Nanobody mutations against a bacterial DUF1330 protein

The target was a bacterial protein containing a DUF1330 domain. Its binding site lay along two helices and an adjoining loop, a surface rich in charged side chains with a few aromatic and aliphatic ones among them.

Target sequence, which may be one domain of the protein: MHLVQILLPLADNKGRRLDGAAYARVRKELSERFGGITSFTRAPAEGVWKEGGHTSHDDIVVFEVMARELDHAWWERYRADLERRFEQETIVMRAIKVEML

Starting nanobody (VHH) sequence: EVQLVESGGGVVQPGGSLRLSCAASGFTVSDYGMYWYRQAAGIERELIASIYIAGTIDYVDSVKGRFTISRDNSENTMYLQMNSLRAEDTGLYYCARDNPSRRSLGDEPFYWGQGTLVTVSS

The two are predicted to dock like this:
């Protein structure tokens, strides 16, 4: 089993908040392919909400899926799609080998 | 070898319809993100429609509700149905495919067709 993490920005490189529909489409796509998804927002480690909605251009959304096998070719293509859809030069994806308890 | 061949362009009156085809060889159309671009004289190519590997579709605002992108795996072809055509839709229309293995910072799609001309004349 592999835990795959996909790190997406909450804001573009100009600090503008990205459309929530874009994240909902990713959630649907991954849920349909992998049977489930977990997502969470990761904020800077200050512990206090920032002014103006508590989100900055440094914040990210982390999507997590469980995959029995890693289809490297599919993940390479999906990352390219996400880079275009989110207008990012690079979107970080990483996989961690895990045991199901 | 990857090849993309556009067809279906022509002359049409305002309000008319055309269907463009992008016949693909060397890959399966559903395995890659694919795109339609257009280029009017003296202007850079404009992305107008996208279809991604998981099936998500995006359009530029100027064509939303008038154009429909689709693909058909049995014919290995991507389509652009263009309805309610306007004079500003005149241009050379290109299909394109991503190259995930060769993407670099800020690159446009790597594989391009030759283009098919659409003329909307009043």
């Amino acid at each position: 089993m592999h835990l795959v993490q996909i790190l997406l920005p909450l804001a573009d490189n100009k600090g503008r908040r990205l459309d929530g529909a874009a994240y909902a489409r990713v959630r649907k796509e991954l849920s349909e392919r992998f049977g489930g998804i977990t997502s969470f927002t990761r904020a800077p480690a200050e512990g206090v909400w920032k002014e103006g909605g508590h989100t900055s251009h440094d914040d990210i959304v982390v999507f997590e899926v469980m995959a029995r096998e890693l289809d490297h070719a599919w993940w390479e293509r999906y990352r390219a799609d996400l880079e275009r859809r989110f207008e990012q030069e690079t979107i970080v994806m990483r996989a961690i080998k895990v045991e199901m308890l | 070898e990857v090849q993309l061949v556009e067809s279906g362009g022509g002359v049409v009156q305002p309000g008319g319809s055309l269907r463009l085809s992008c016949a693909a060889s060397g890959f399966t159309v559903s395995d890659y993100g694919m795109y339609w671009y257009r280029q009017a004289a003296g202007i850079e190519r404009e992305l107008i429609a996208s279809i991604y590997i998981a099936g998500t579709i995006d359009y530029v605002d100027s064509v939303k509700g008038r154009f429909t992108i689709s693909r058909d795996n049995s014919e290995n072809t991507m389509y652009l149905q263009m309805n309610s055509l306007r004079a500003e839709d005149t241009g050379l229309y290109y299909c394109a495919r991503d190259n995930p293995s060769r993407r670099s910072l800020g690159d446009e799609p790597f594989y391009w067709g030759q283009g098919t001309l659409v003329t909307v004349s009043s």

All structures and effects on binding were computed, and none was measured. Residues are numbered sequentially along each chain, and CDR1, CDR2 and CDR3 are the nanobody's binding loops. Each mutant was made from and compared with the working design, meaning the best design up to that point.

Mutating alanine 54 to arginine in CDR2 was predicted to weaken binding. The alanine had rested against target Glu29, while the mutant could not be placed reliably on the target. Arginine might seem a natural partner for glutamate, but nearby target arginines may have made a long, positive side chain unwelcome.

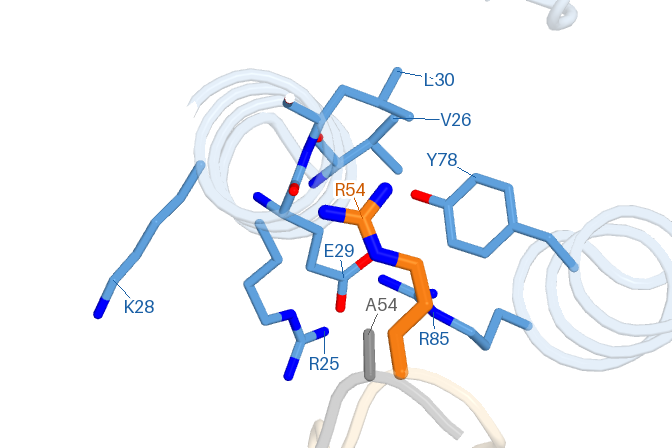
Alanine 54 (gray) to arginine (orange), overlaid on the earlier pose, with target residues in blue, including Arg25, Glu29 and Tyr78. Only one of the repeated predictions is pictured each time, with dashes for its possible hydrogen bonds; a bond that most other predictions lack is treated as absent in the text.

Changing aspartate 58 to glutamate in CDR2 was predicted to be harmless, and the working design stayed as it was. Both acids formed a salt bridge with target Arg25, suggesting that this pairing tolerated an extra methylene group. Binder Asp31 also gained contact with target Arg77, without evident benefit.

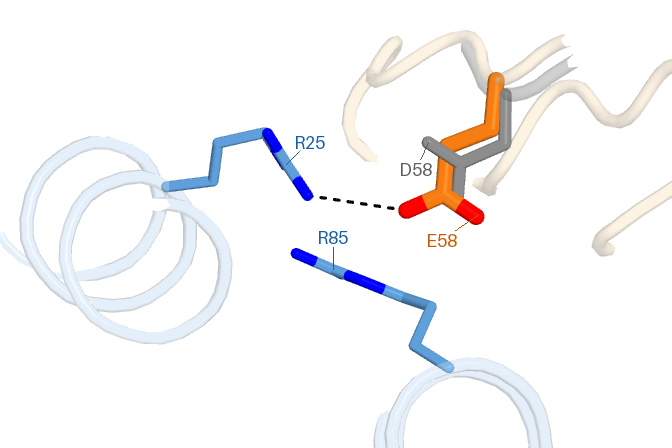
Aspartate 58 to glutamate, with target Arg25 and Arg85.

The mutation of glutamate 108 to tyrosine in CDR3 came out behind in the prediction. The glutamate had no consistent partner on the target, and the mutant's placement was uncertain, so the contacts did not explain the loss.

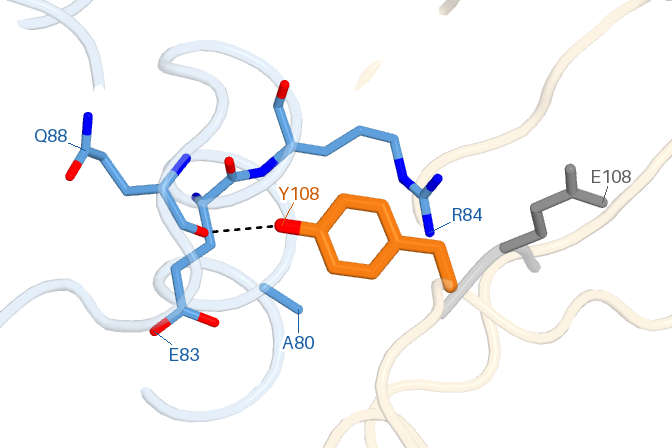
Glutamate 108 to tyrosine, with target Ala80, Glu83, Arg84 and Gln88.

Changing tyrosine 52 to arginine in CDR2 was strongly disfavored by the calculation. The tyrosine had lain against target Asp81 and Arg85, and no dependable complex emerged without it. Losing the ring's fit and bringing a positive charge near that arginine could both have contributed.

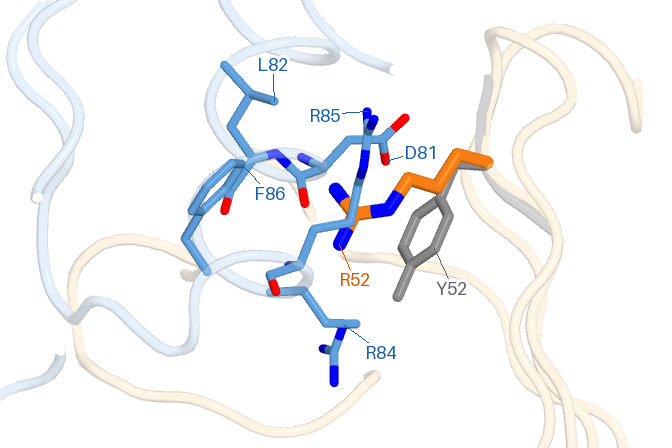
Tyrosine 52 to arginine, overlaid on the earlier pose, with target residues including Asp81, Arg84 and Arg85.

Shortening glutamate 108 to aspartate came out about level in the prediction and was not adopted. The charge was unchanged, and neither side chain engaged the target consistently.

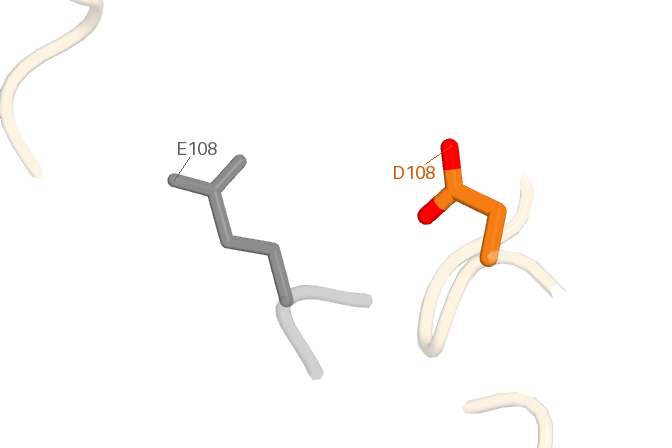
Glutamate 108 to aspartate, with the earlier binder overlaid on the new pose.

In CDR1, mutating tyrosine 32 to glutamine was predicted to be harmful. The tyrosine had leaned on target Arg77, and the mutant had no well-defined binding position. An aromatic ring offers arginine a broad, flat surface that a flexible amide probably could not replace.

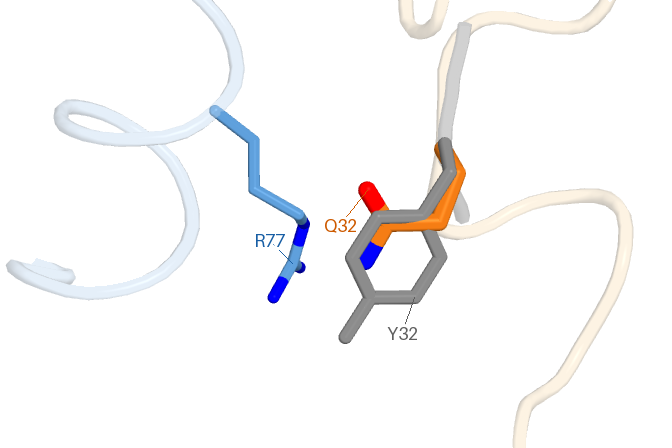
Tyrosine 32 to glutamine, with target Arg77.

Changing tyrosine 35 to phenylalanine, also in CDR1, was predicted to strengthen binding, and this mutant became the working design. Removing the hydroxyl cost a hydrogen bond to target Arg84 but kept the ring against it. Elsewhere, binder Tyr32 gained a hydrogen bond to target Arg77, and binder Thr56 gained contact with target Arg85. Losing the hydroxyl may have let the interface settle more comfortably.

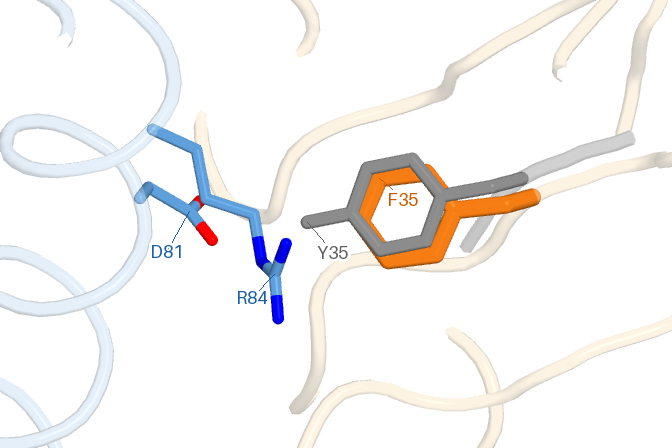
Tyrosine 35 to phenylalanine, with target Asp81 and Arg84.

The tyrosine 52 to tryptophan mutant came out far behind in the prediction. The larger ring touched target Arg84 as well as Asp81 and Arg85, and binder Pro109 gained a backbone hydrogen bond to that same Arg84. However, binder Tyr32 lost its hydrogen bond to target Arg77, and binder Thr56 lost both packing and a hydrogen bond with target Arg85. Making room for the ring may have disturbed these neighbors.

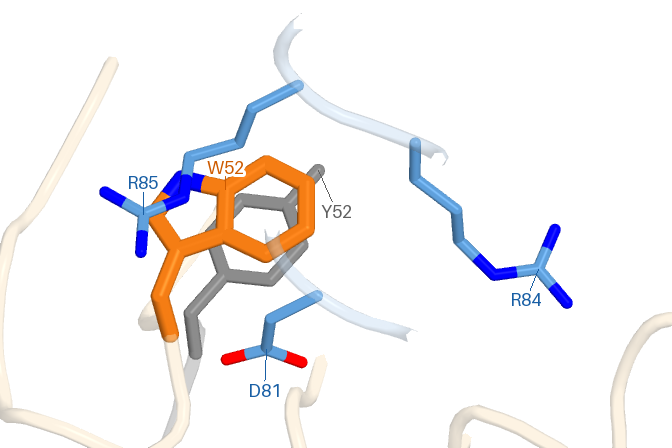
Tyrosine 52 to tryptophan, with target Asp81, Arg84 and Arg85.

Mutating phenylalanine 35 to asparagine was predicted to weaken binding greatly. The ring that had covered target Arg84 was gone, and the modelled complex became unreliable. Together with the tyrosine result, this suggested that the position needed nonpolar surface more than hydrogen bonding.

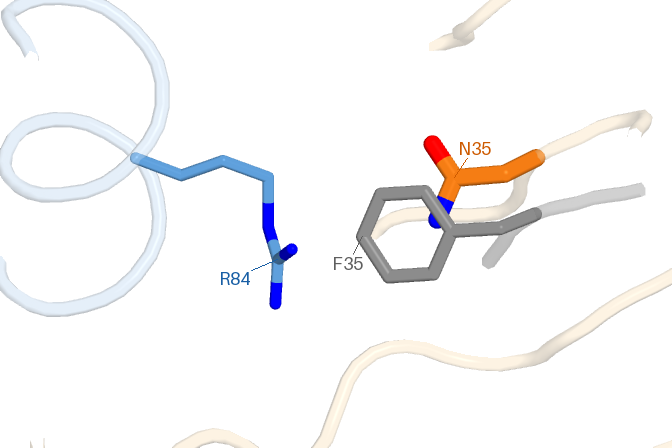
Phenylalanine 35 to asparagine, with target Arg84.

Glutamate 108 to aspartate, now tried in the design carrying Phe35, was disfavored by the calculation. Again neither acid held a lasting contact. Binder Pro109 gained a backbone hydrogen bond to target Arg84, while binder Thr56 lost its hydrogen bond to target Arg85. The effect was presumably indirect and dependent on the surrounding sequence.

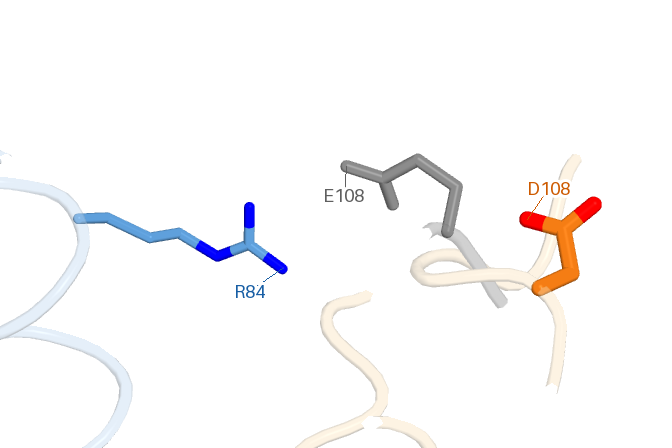
Glutamate 108 to aspartate, with target Arg84.

Changing isoleucine 53 to tryptophan in CDR2 was predicted to be very harmful. The isoleucine had nestled among target Trp74, Arg77, Tyr78 and Asp81, with a backbone hydrogen bond to the last. The mutant found no convincing position, probably because the indole was too large for this hollow.

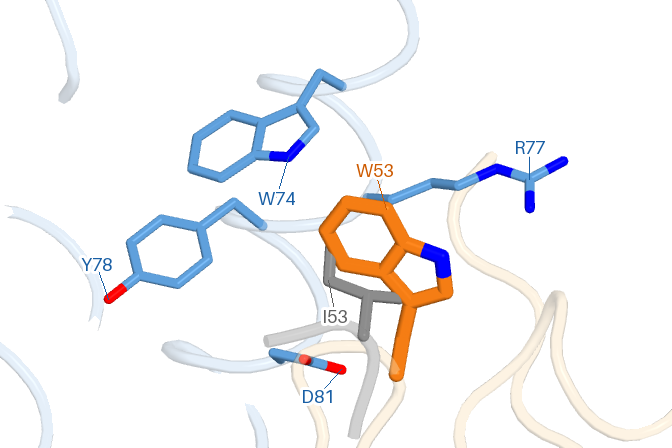
Isoleucine 53 to tryptophan, with target Trp74, Arg77, Tyr78 and Asp81.

Mutating proline 109 to glycine in CDR3 was predicted to be helpful and was carried forward. Neither residue made a stable target contact at this stage, but the rest of the loop gained several. Binder Arg103 recovered a salt bridge to target Glu83 seen in the starting design, and binder Leu105 met the same glutamate. Target Arg84 gained a backbone hydrogen bond with binder Ser104 and was no longer close to the like-charged binder Arg102. Replacing rigid proline with flexible glycine probably let the loop fit better.

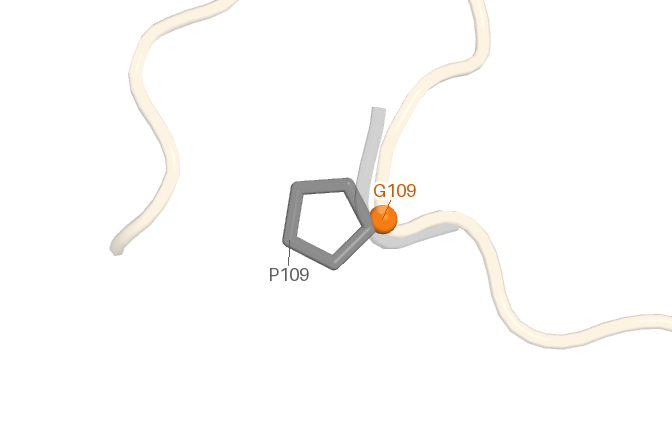
Proline 109 to glycine, with no target residue near enough to be drawn.

The tyrosine 52 to histidine mutant was strongly disfavored by the calculation. Histidine still touched target Asp81 and Arg85 and added a hydrogen bond to the aspartate, but missed target Arg84, which tyrosine reached in this design. Binder Asp31 and Gly109 gained backbone hydrogen bonds, whereas Asp31 lost a salt bridge to target Arg77, and binder Tyr32 and Thr56 lost hydrogen bonds. With arginine, tryptophan and histidine all faring poorly, the site seemed to need tyrosine's particular size and shape.

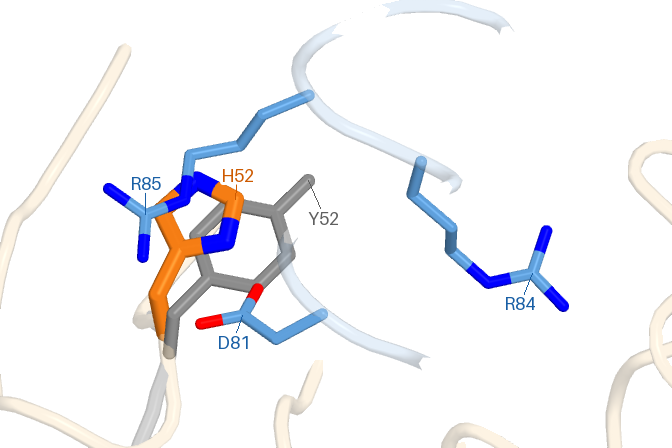
Tyrosine 52 to histidine, with target Asp81, Arg84 and Arg85.

In CDR2, threonine 56 to isoleucine came out behind in the prediction. Both side chains lay against target Arg25 and Arg85, but only threonine could hydrogen bond to target Glu29 and Arg85. Binder Tyr32 also lost its hydrogen bond to target Arg77, and binder Asp31 traded its salt bridge there for a backbone hydrogen bond. A hydroxyl probably suited the charged surroundings of position 56 better than extra hydrocarbon.

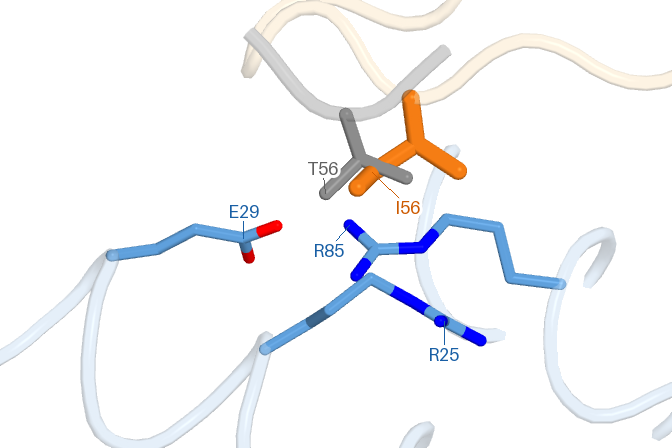
Threonine 56 to isoleucine, with target Arg25, Glu29 and Arg85.

Changing arginine 103 to leucine in CDR3 was predicted to weaken binding sharply. The arginine had formed a salt bridge with target Glu83 while lying against target Arg79, and the mutant's placement was unreliable. The salt bridge apparently outweighed any repulsion between the two arginines.

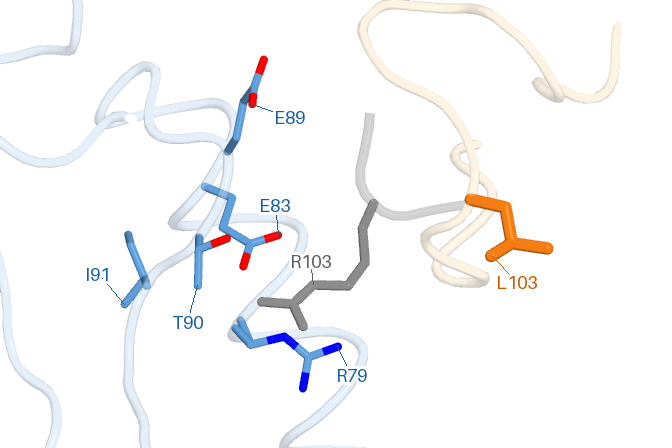
Arginine 103 to leucine, overlaid on the earlier pose, with target residues including Arg79, Glu83 and Glu89.

The alanine 54 to leucine mutant came out ahead in the prediction and became the working design. Alanine had by now reached target Glu29 and Tyr78, and leucine kept both while adding target Arg33 and Trp74. Around target Arg77, binder Asp31 exchanged its salt bridge for a backbone hydrogen bond, and binder Tyr32 lost its hydrogen bond. Filling the space between the helices, without the charge that arginine had brought, probably more than repaid those losses.

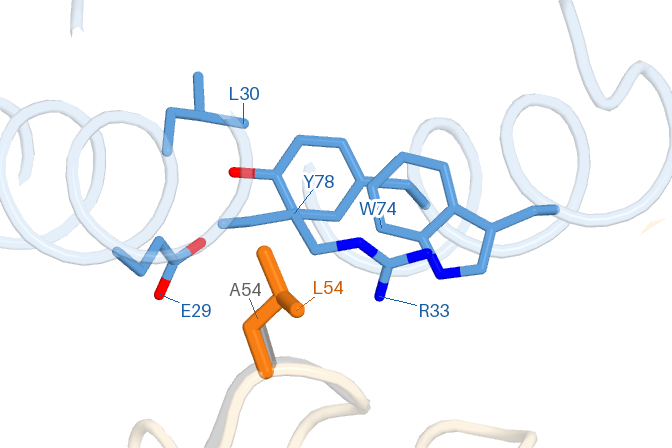
Alanine 54 to leucine, with target Glu29, Leu30, Arg33, Trp74 and Tyr78.

Mutating leucine 54 to glycine was predicted to be severely harmful. Leucine's contacts across both helices disappeared, and glycine only grazed target Glu29 and Asp81. This supported the idea that the position needed nonpolar bulk.

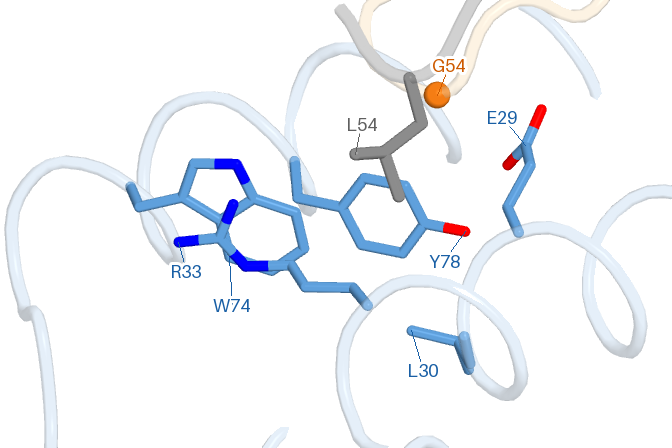
Leucine 54 to glycine, with target Glu29, Leu30, Arg33, Trp74 and Tyr78.

Isoleucine 53 to tyrosine came out far behind in the prediction. Tyrosine kept contact with target Trp74 and Arg77 and the backbone hydrogen bond to target Asp81, but no longer packed against target Tyr78 or Asp81. Binder Asp31 and Tyr32 lost their hold on target Arg77, and binder Leu54 slipped from target Arg33. New contacts from binder Tyr52 to target Arg84 and from binder Arg103 to the backbone of target Ile91 did not compensate. Like tryptophan, this ring was probably too bulky.

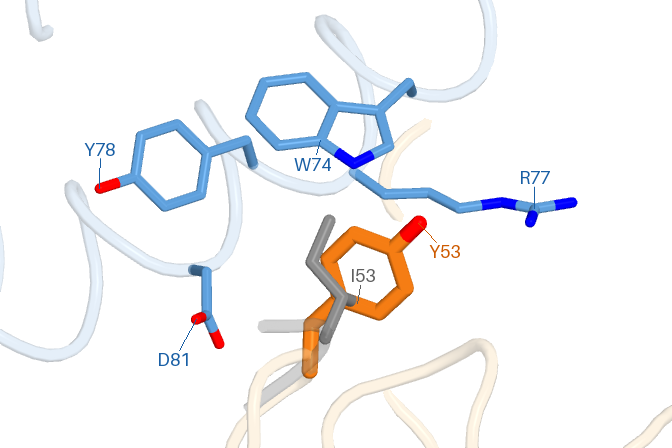
Isoleucine 53 to tyrosine, with target Trp74, Arg77, Tyr78 and Asp81.

The best design of the series combined tyrosine 35 to phenylalanine, alanine 54 to leucine and proline 109 to glycine. It came out far ahead of the starting nanobody in the prediction, and its interface was modelled with confidence.

Final sequence: EVQLVESGGGVVQPGGSLRLSCAASGFTVSDYGMFWYRQAAGIERELIASIYILGTIDYVDSVKGRFTISRDNSENTMYLQMNSLRAEDTGLYYCARDNPSRRSLGDEGFYWGQGTLVTVSS

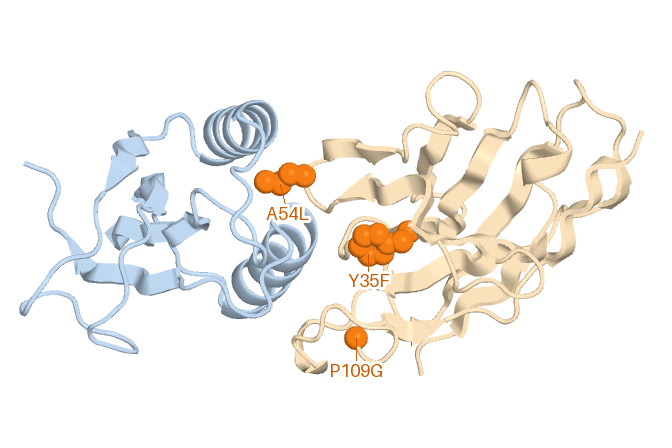
The whole final complex, with the target pale blue, the binder pale orange and the side chains that differ from the start as orange spheres.

The predictions favored a binder that filled the patch around target Trp74 and Tyr78 with branched aliphatic side chains, Ile53 and Leu54, and laid aromatic rings against the target's arginines: Tyr32 on Arg77, Phe35 on Arg84 and Tyr52 on Arg85. Around these, they favored polar partners, with binder Thr56 hydrogen bonding to target Glu29, either acid at binder position 58 pairing with target Arg25, and binder Arg103 pairing with target Glu83. In CDR3 they preferred glycine at 109 and the retention of glutamate at 108, probably for the loop's shape. The calculation disfavored large rings at 53, arginine or glycine at 54, amides in place of the rings at 32 and 35, every replacement tried for Tyr52, and nonpolar substitutes at 56 and 103.